The target was a phage protein.

Target sequence: MALTKINVEIFVEMYDCECCGAYDTVSVTDDKGNDWYYDGHFGGTNCPFPIKTYSIRETKKNARKWYRENGFDAKISVSDKRM

Starting binder sequence: MTQKAKNVENFFNKIANHPHPQHAIQPGIHYVRYLIRIVGRPKSKETLEEMLRIVEEFAEQMKEKFGGKHPRLFRRLMELLEELIRALRRRIAQ

Predicted complex (target, then binder):
């Protein structure tokens, strides 16, 4: 069965909290109108696949798996602004 | 309330209710930047209107809690909130 193509963007930043240290943030958006957010301090907003800020490769793998299970062949672009 | 709007309200409540209110400013800045990035994506008018109300309420809460504290970061947060509010109003008008 052929999978539907979908573009997915993963955007990664960090902020430094004066009292608590640095935290990563991740947002995920796609062509179907899904958008999810994760803050390392306050948690996420129901992203259905695991986000691993220490391994963007693993995060992409988790995303592709979830999209495939939902009928999509995901083309994932990553913008990692921590670097 | 739509689920997307509820997600916004829930996150704002988490950061606004932090025991040390000054620690809400940086995560607020980053979340509002995220909301600005997604404001142009497909959303129902109902969701946009709910988001606008929620964002306006959050802006008032932060003014009450943090006005005069951490002036550079607070000013940045308020600038972003004003930008988001303008963007939401433009979307609702269309």
């Amino acid at each position: 069965m052929a999978l539907t193509k979908i573009n997915v963007e993963i955007f990664v930043e960090m902020y430094d909290c004066e009292c608590c240290g640095a935290y990563d943030t991740v947002s995920v958006t796609d062509d179907k109108g899904n958008d999810w957010y994760y803050d390392g301090h306050f948690g996420g907003t129901n992203c259905p696949f695991p986000i691993k800020t220490y391994s963007i490769r693993e995060t992409k793998k988790n995303a592709r798996k979830w999209y495939r299970e939902n009928g999509f062949d995901a083309k994932i672009s990553v913008s990692d602004k921590r670097m | 309330m739509t689920q997307k709007a509820k997600n916004v309200e829930n996150f704002f409540n988490k950061i606004a209710n932090h025991p040390h209110p000054q620690h809400a400013i940086q995560p607020g800045i980053h979340y509002v930047r995220y909301l600005i990035r997604i404001v142009g994506r497909p959303k129902s008018k109902e969701t946009l209107e709910e988001m606008l109300r929620i964002v306006e309420e959050f802006a008032e809460q932060m003014k009450e809690k943090f006005g005069g504290k951490h002036p550079r970061l607070f000013r940045r947060l308020m600038e972003l909130l004003e930008e988001l509010i303008r963007a939401l109003r433009r979307r609702i008008a269309q």

All structures and binding outcomes described here were computed, not measured.

The first variant put aspartate in place of both Asn7 and Phe11 in binder helix 1, arginine in place of Tyr31 in helix 2, and methionine in place of loop residue Lys43. Phe11 had rested against target Tyr37, Asp39 and Phe42, and Tyr31 against target Tyr37; the other two made only glancing contact. The set was predicted to destabilize the complex severely and gave no reliable binding geometry, plausibly because charges now faced an aromatic surface. The starting design remained the parent.

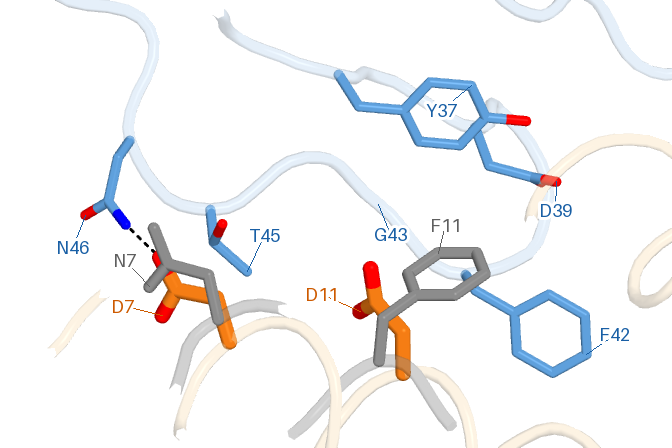
Aspartate in place of Phe11 and Asn7 near target Tyr37, Phe42 and Asn46, with old side chains gray, new ones orange and target residues blue. Each close-up shows one of several predicted models, with close polar atoms joined by dashes; some don't hold up in repeat predictions, and the text doesn't count them.

The next variant had aspartate in place of Asn7, threonine in place of Lys14, histidine in place of Tyr31 and valine in place of Arg41. Lys14, in helix 1, had hydrogen-bonded to the backbone of target Phe42, while loop residue Arg41 touched target Thr29 and bonded to the backbone at Asp30 and Asn34. These replacements were expected to reduce affinity. Asp7 gained a hydrogen bond to target Asn46, but the shorter threonine and valine lost the backbone bonds, which may have mattered more.

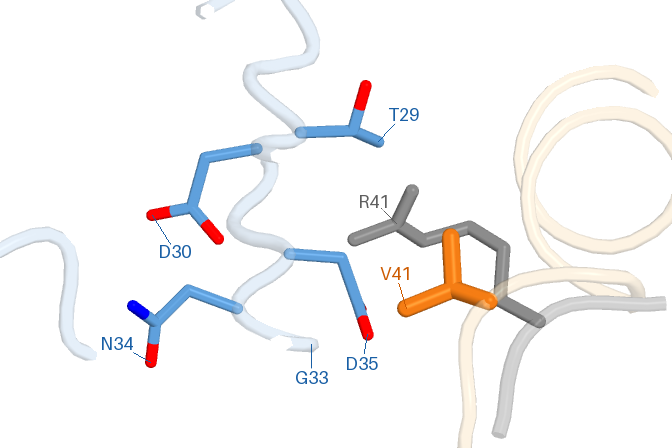
Valine in place of Arg41, beside target Thr29, Asp30, Gly33 and Asn34.

Tryptophan in place of Lys14 and tyrosine in place of Arg41 changed the same two hydrogen-bond donors. The pair was expected to hurt. Trp14 lay against target His41 and Phe42, and Tyr41 against target Thr29, but neither bonded to the backbone. Binder His18 and Pro27 also left target Phe42, suggesting that aromatic bulk was a poor exchange for long polar side chains.

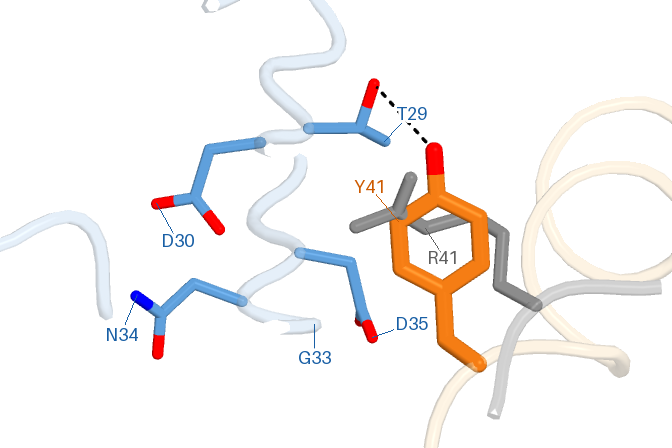
Tyrosine in place of Arg41, near target Thr29, Asp30 and Asn34.

Aspartate in place of Asn7 was then paired with phenylalanine in place of His30. Asn7 had grazed target Thr45 and Asn46; His30, in helix 2, had hydrogen-bonded to target Glu13 and touched Tyr15. This variant was expected to enhance affinity and became the parent. Phe30 spread across target Glu13, Met14 and Tyr15, while Asp7 settled against target Thr45 and bonded to Asn46. Closer packing at either site could explain the gain.

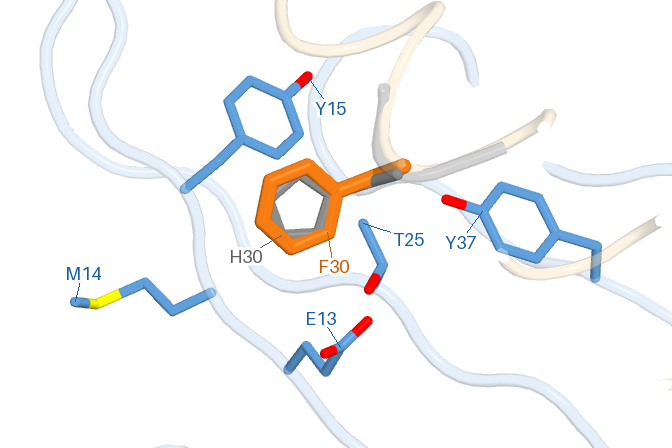
Phenylalanine in place of His30, with target Glu13, Met14 and Tyr15.

Another variant carried histidine in place of Gln3, tyrosine in place of Pro27, aspartate in place of Ile38 and tryptophan in place of Arg41. On the target, Gln3 had brushed Asn46, Pro27 had met Tyr15 and Phe42, Ile38 had touched Asp35, and Arg41 had held Thr29 and Asp30. The combination was expected to reduce affinity sharply. No dependable arrangement emerged; crowding at position 27 and repulsion between Asp38 and target Asp35 were possible causes.

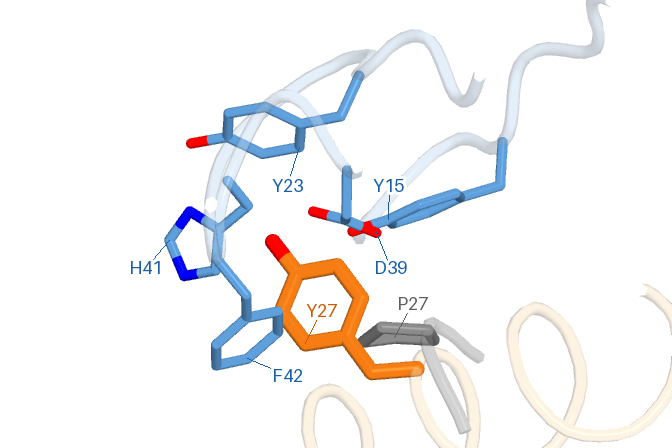
Tyrosine in place of Pro27, overlaid on the parent's pose near target Tyr15 and Phe42.

Lysine in place of Phe11 and leucine in place of Pro27 altered two residues that shared target Phe42 as a partner. They were predicted to destabilize the complex greatly. Although Lys11 formed a salt bridge with target Asp39 and Leu27 reached target His41, binder Lys14 lost its backbone bond and Gln26 left target Tyr15. The added charge or bulk may have disturbed the surrounding fit.

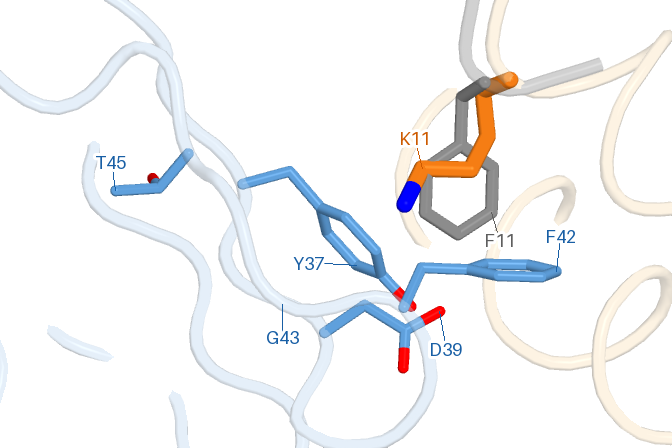
Lysine in place of Phe11, among target Tyr37, Asp39 and Phe42.

Next came arginine in place of Lys4, serine in place of Phe30, proline in place of Arg41 and isoleucine in place of Lys43. Both lysines had formed salt bridges with target Asp35, Phe30 had covered target Glu13 through Tyr15, and Arg41 had bonded to target Asp30. The changes were expected to hurt badly. Arg4 kept its bridge and Ser30 bonded to target Tyr37, but Pro41 and Ile43 made no lasting contact. Losing the ring and both loop anchors probably outweighed the new bonds.

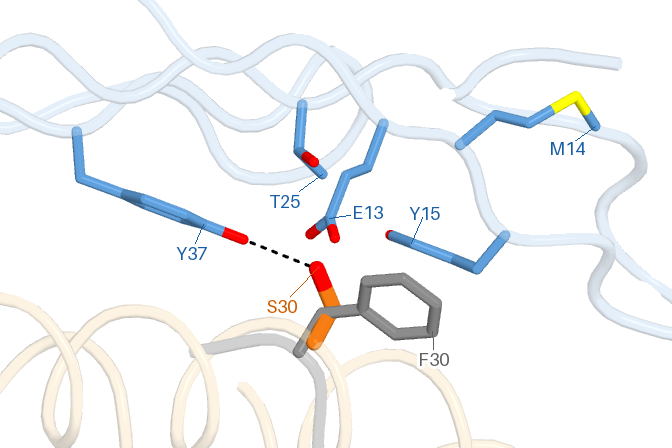
Serine in place of Phe30, near target Glu13, Tyr15 and Tyr37.

Glutamine in place of Asp7 accompanied tyrosine in place of Pro27, at sites facing target Thr45 and Asn46, and Tyr15 and Phe42, respectively. The pair was expected to reduce affinity. Gln7 added a bond to the backbone of target Asp35, while Tyr27 traded target Tyr15 for His41. Binder Phe30 lost target Met14, as though the larger ring had shifted helix 2.

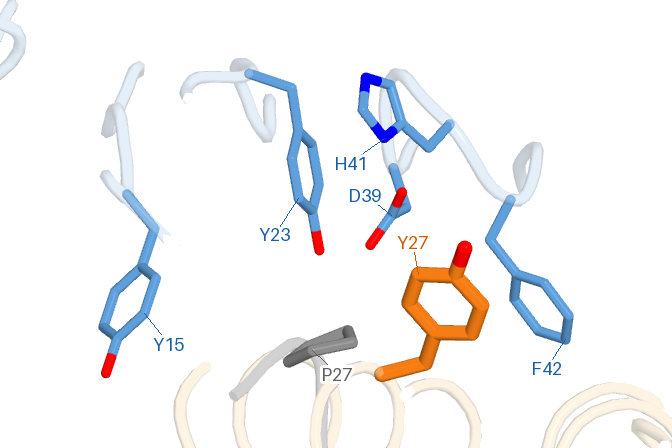
Tyrosine in place of Pro27, with target Tyr15, His41 and Phe42.

One variant restored asparagine in place of Asp7 and put glutamine in place of Arg41; the old residues had bonded to target Asn46 and Asp30, respectively. It was predicted to destabilize the complex. Asn7 retained its hydrogen bond, whereas Gln41 touched only target Thr29. Arginine's lost reach was the likelier cause, though the replacements were not separated.

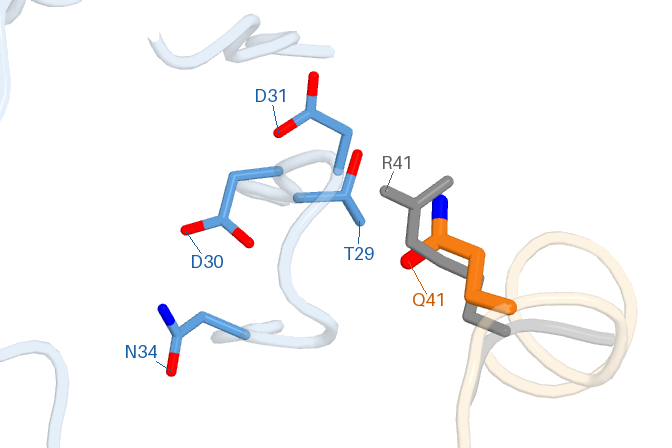
Glutamine in place of Arg41, beside target Thr29 and Asp30.

Within helix 2, histidine in place of Gln26 and valine in place of Ile38 changed residues touching target Tyr15 and Asp35, respectively. Affinity was expected to stay about the same, and the parent was kept. Both new side chains held the same partners, suggesting some tolerance at these sites.

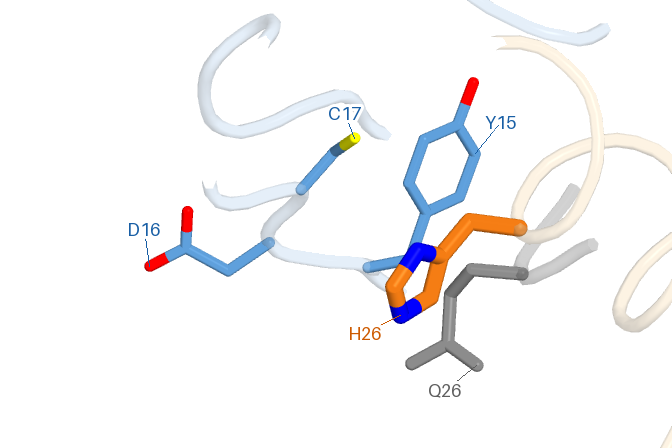
Histidine in place of Gln26, near target Tyr15, Asp16 and Cys17.

A further variant combined alanine in place of Lys14, tyrosine in place of Phe30, isoleucine in place of Tyr31 and methionine in place of Arg37. The first three had contacted the target aromatics Phe42, Tyr15 and Tyr37, respectively. Binder Arg37 had touched target Phe11, paired with Glu13 and hydrogen-bonded to Ser27. The set was expected to hurt severely. The binder could not be placed with confidence, perhaps because polar anchors and aromatic packing were removed together.

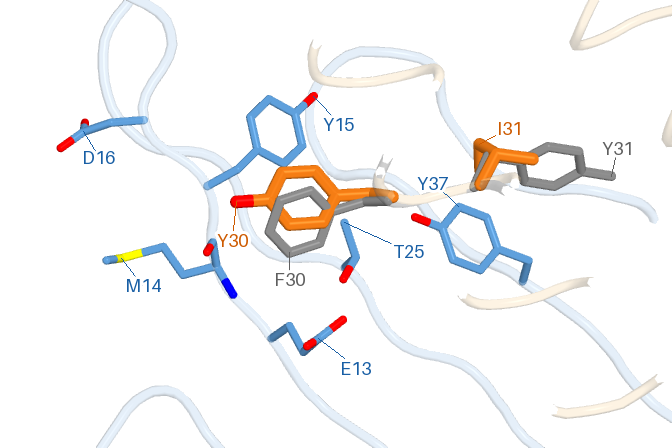
Tyrosine in place of Phe30 and isoleucine in place of Tyr31, overlaid on the parent's pose near target Glu13, Tyr15 and Tyr37.

Methionine in place of Phe11 was tested with isoleucine in place of Gln26, glycine in place of Pro27 and valine in place of Leu84. On the target, binder Phe11 had contacted Tyr37, Asp39 and Phe42, Gln26 had touched Tyr15, and Pro27 had touched Tyr15 and Phe42. Leu84, in helix 4, had no persistent partner there. The variant was predicted to stabilize the complex and became the parent. Met11 kept both aromatic partners, Ile26 reached target Cys17 as well as Tyr15, and binder His18 bonded to target His41. Gly27 made scant contact and Val84 stayed off the interface. Flexible methionine and small glycine may have eased the fit, but no single replacement could be credited.

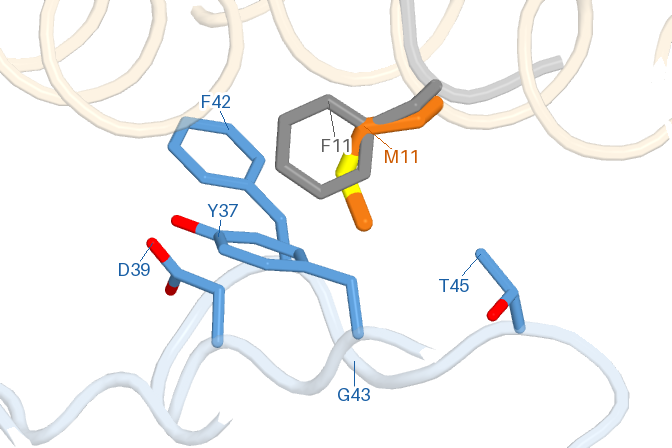
Methionine in place of Phe11, with target Tyr37, Asp39 and Phe42.

This parent received methionine in place of Lys4, alanine in place of Met11, phenylalanine in place of Tyr31 and glutamine in place of Arg33. Lys4 and Arg33 had formed salt bridges with target Asp35 and Glu13, while Met11 and Tyr31 shared target Tyr37. The changes were expected to reduce affinity greatly. Phe31 preserved its contact, but the other three nearly disengaged, pointing to lost charge pairing and too little bulk at position 11.

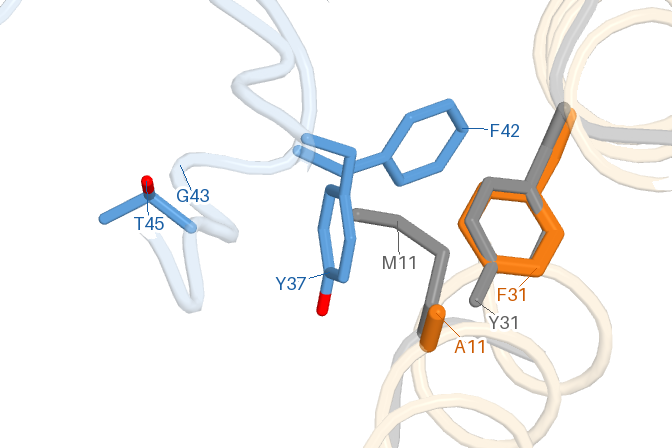
Alanine in place of Met11 and phenylalanine in place of Tyr31, near target Tyr37 and Phe42.

The following variant had threonine in place of both Asp7 and loop residue His20, valine in place of Lys14 and leucine in place of Ile38. Their target partners had been Thr45 and Asn46 for Asp7, Cys19 and Cys20 for His20, Phe42 for Lys14, and Asp35 for Ile38. Together they were predicted to destabilize the complex strongly. Leu38 kept its partner, but Thr7 lost target Asn46, Thr20 lost target Cys20, and Val14 made no backbone bond. The short, branched side chains probably lacked the necessary reach.

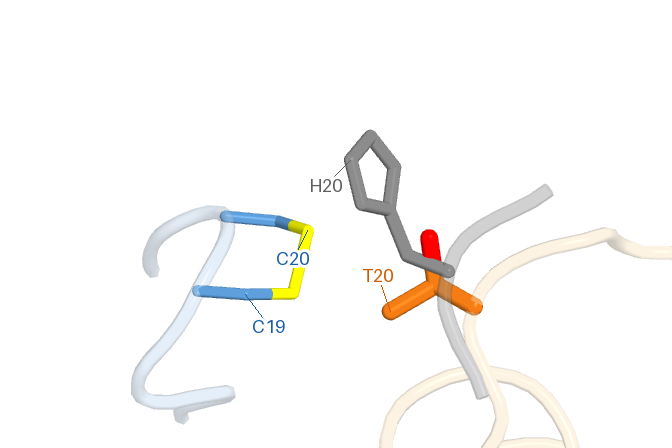
Threonine in place of His20, beside target Cys19 and Cys20.

Methionine in place of Ala24, which had skimmed target Phe42, came with tryptophan in place of Phe30, which had spanned target Glu13 through Tyr15. This was expected to hurt. Met24 found no stable partner, Trp30 missed target Met14, and binder His20 left target Cys19 and Cys20. Either larger side chain might have displaced helix 2 and the preceding loop.

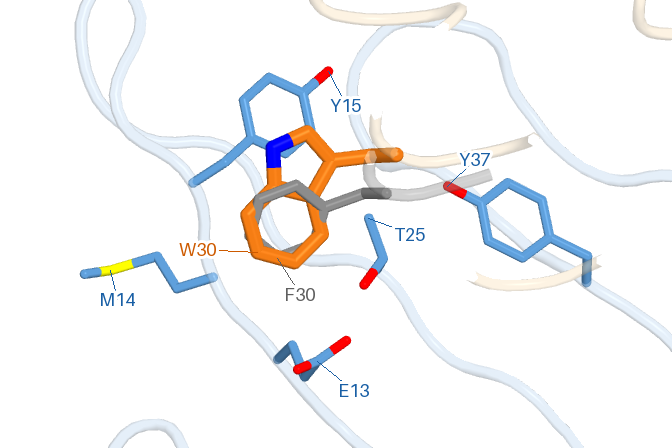
Tryptophan in place of Phe30, with target Glu13, Met14 and Tyr15.

Leucine in place of Met11 was combined with glutamine in place of both Arg37 and Lys43, and asparagine in place of Arg41. Met11 had touched target Tyr37 and Phe42, and the three basic residues had bonded to target Ser27, Asp30, Asn34 and Asp35. The set was expected to reduce affinity drastically, and the binding geometry was uncertain. Removing so much positive charge beside an acidic surface was a plausible cause.

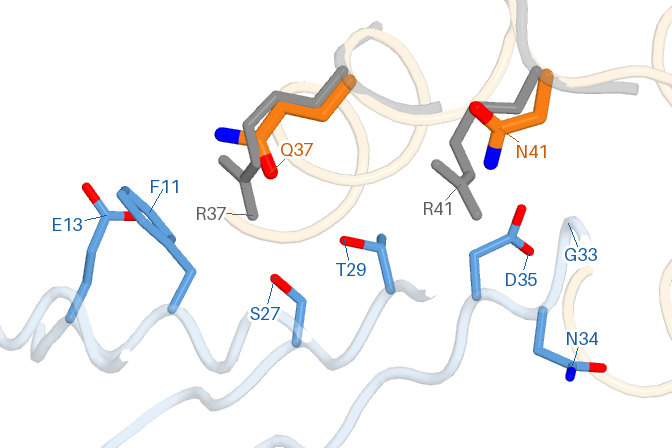
Asparagine in place of Arg41 and glutamine in place of Arg37, overlaid on the parent's pose near target Ser27, Thr29 and Asp35.

Another combination put methionine in place of Phe30, glutamate in place of Arg33, aspartate in place of Tyr34 and glutamine in place of Pro42. Phe30 and Arg33 had shared target Glu13, Tyr34 had lain across target Ser27, Trp36 and Tyr37, and Pro42 had no regular partner. The variant was predicted to destabilize the complex severely and yielded no trustworthy placement. Two rings were gone, and the new carboxylates may have repelled target Glu13 and Asp35.

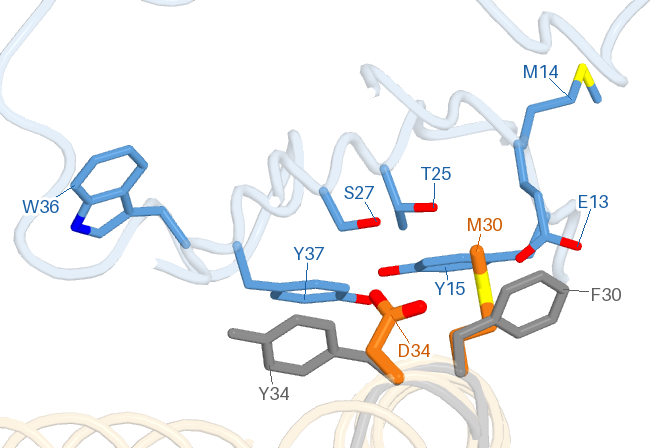
Methionine in place of Phe30 and aspartate in place of Tyr34, overlaid on the parent's pose near target Glu13, Tyr15, Trp36 and Tyr37.

The best design carried Asp7, Met11, Ile26, Gly27, Phe30 and Val84. Its interface was confidently modelled, and together these replacements were expected to enhance affinity greatly over the start.

Final binder sequence: MTQKAKDVENMFNKIANHPHPQHAIIGGIFYVRYLIRIVGRPKSKETLEEMLRIVEEFAEQMKEKFGGKHPRLFRRLMELLEEVIRALRRRIAQ

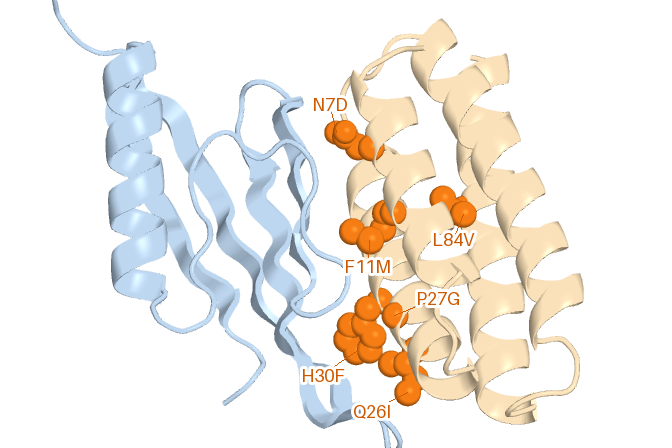
The final complex, with the target pale blue, the binder pale orange and side chains differing from the start as orange spheres.

Overall, the predictions favored a binder that covered target Tyr15, Tyr37 and Phe42 with well-fitted nonpolar and aromatic side chains: Met11 and Ile15 from helix 1, and Ile26, Phe30, Tyr31 and Tyr34 from helix 2. Binder His18, His20 and His23 engaged the target loops around Cys19 and His41, and Asp7 sat against target Thr45 and Asn46. Around this core, the predictions favored long, basic side chains: Lys4, Arg41 and Lys43 at target Asp35, Arg33 at target Glu13, Arg37 at target Ser27, and Lys14 and Arg41 at the target backbone.

They disfavored charge or a very small side chain at binder position 11, bulk at 27, departures from phenylalanine at 30, loss of Lys14 or Arg41, and acidic residues facing target Glu13 or Asp35. Because every variant combined replacements, each of these single-position preferences remained an inference.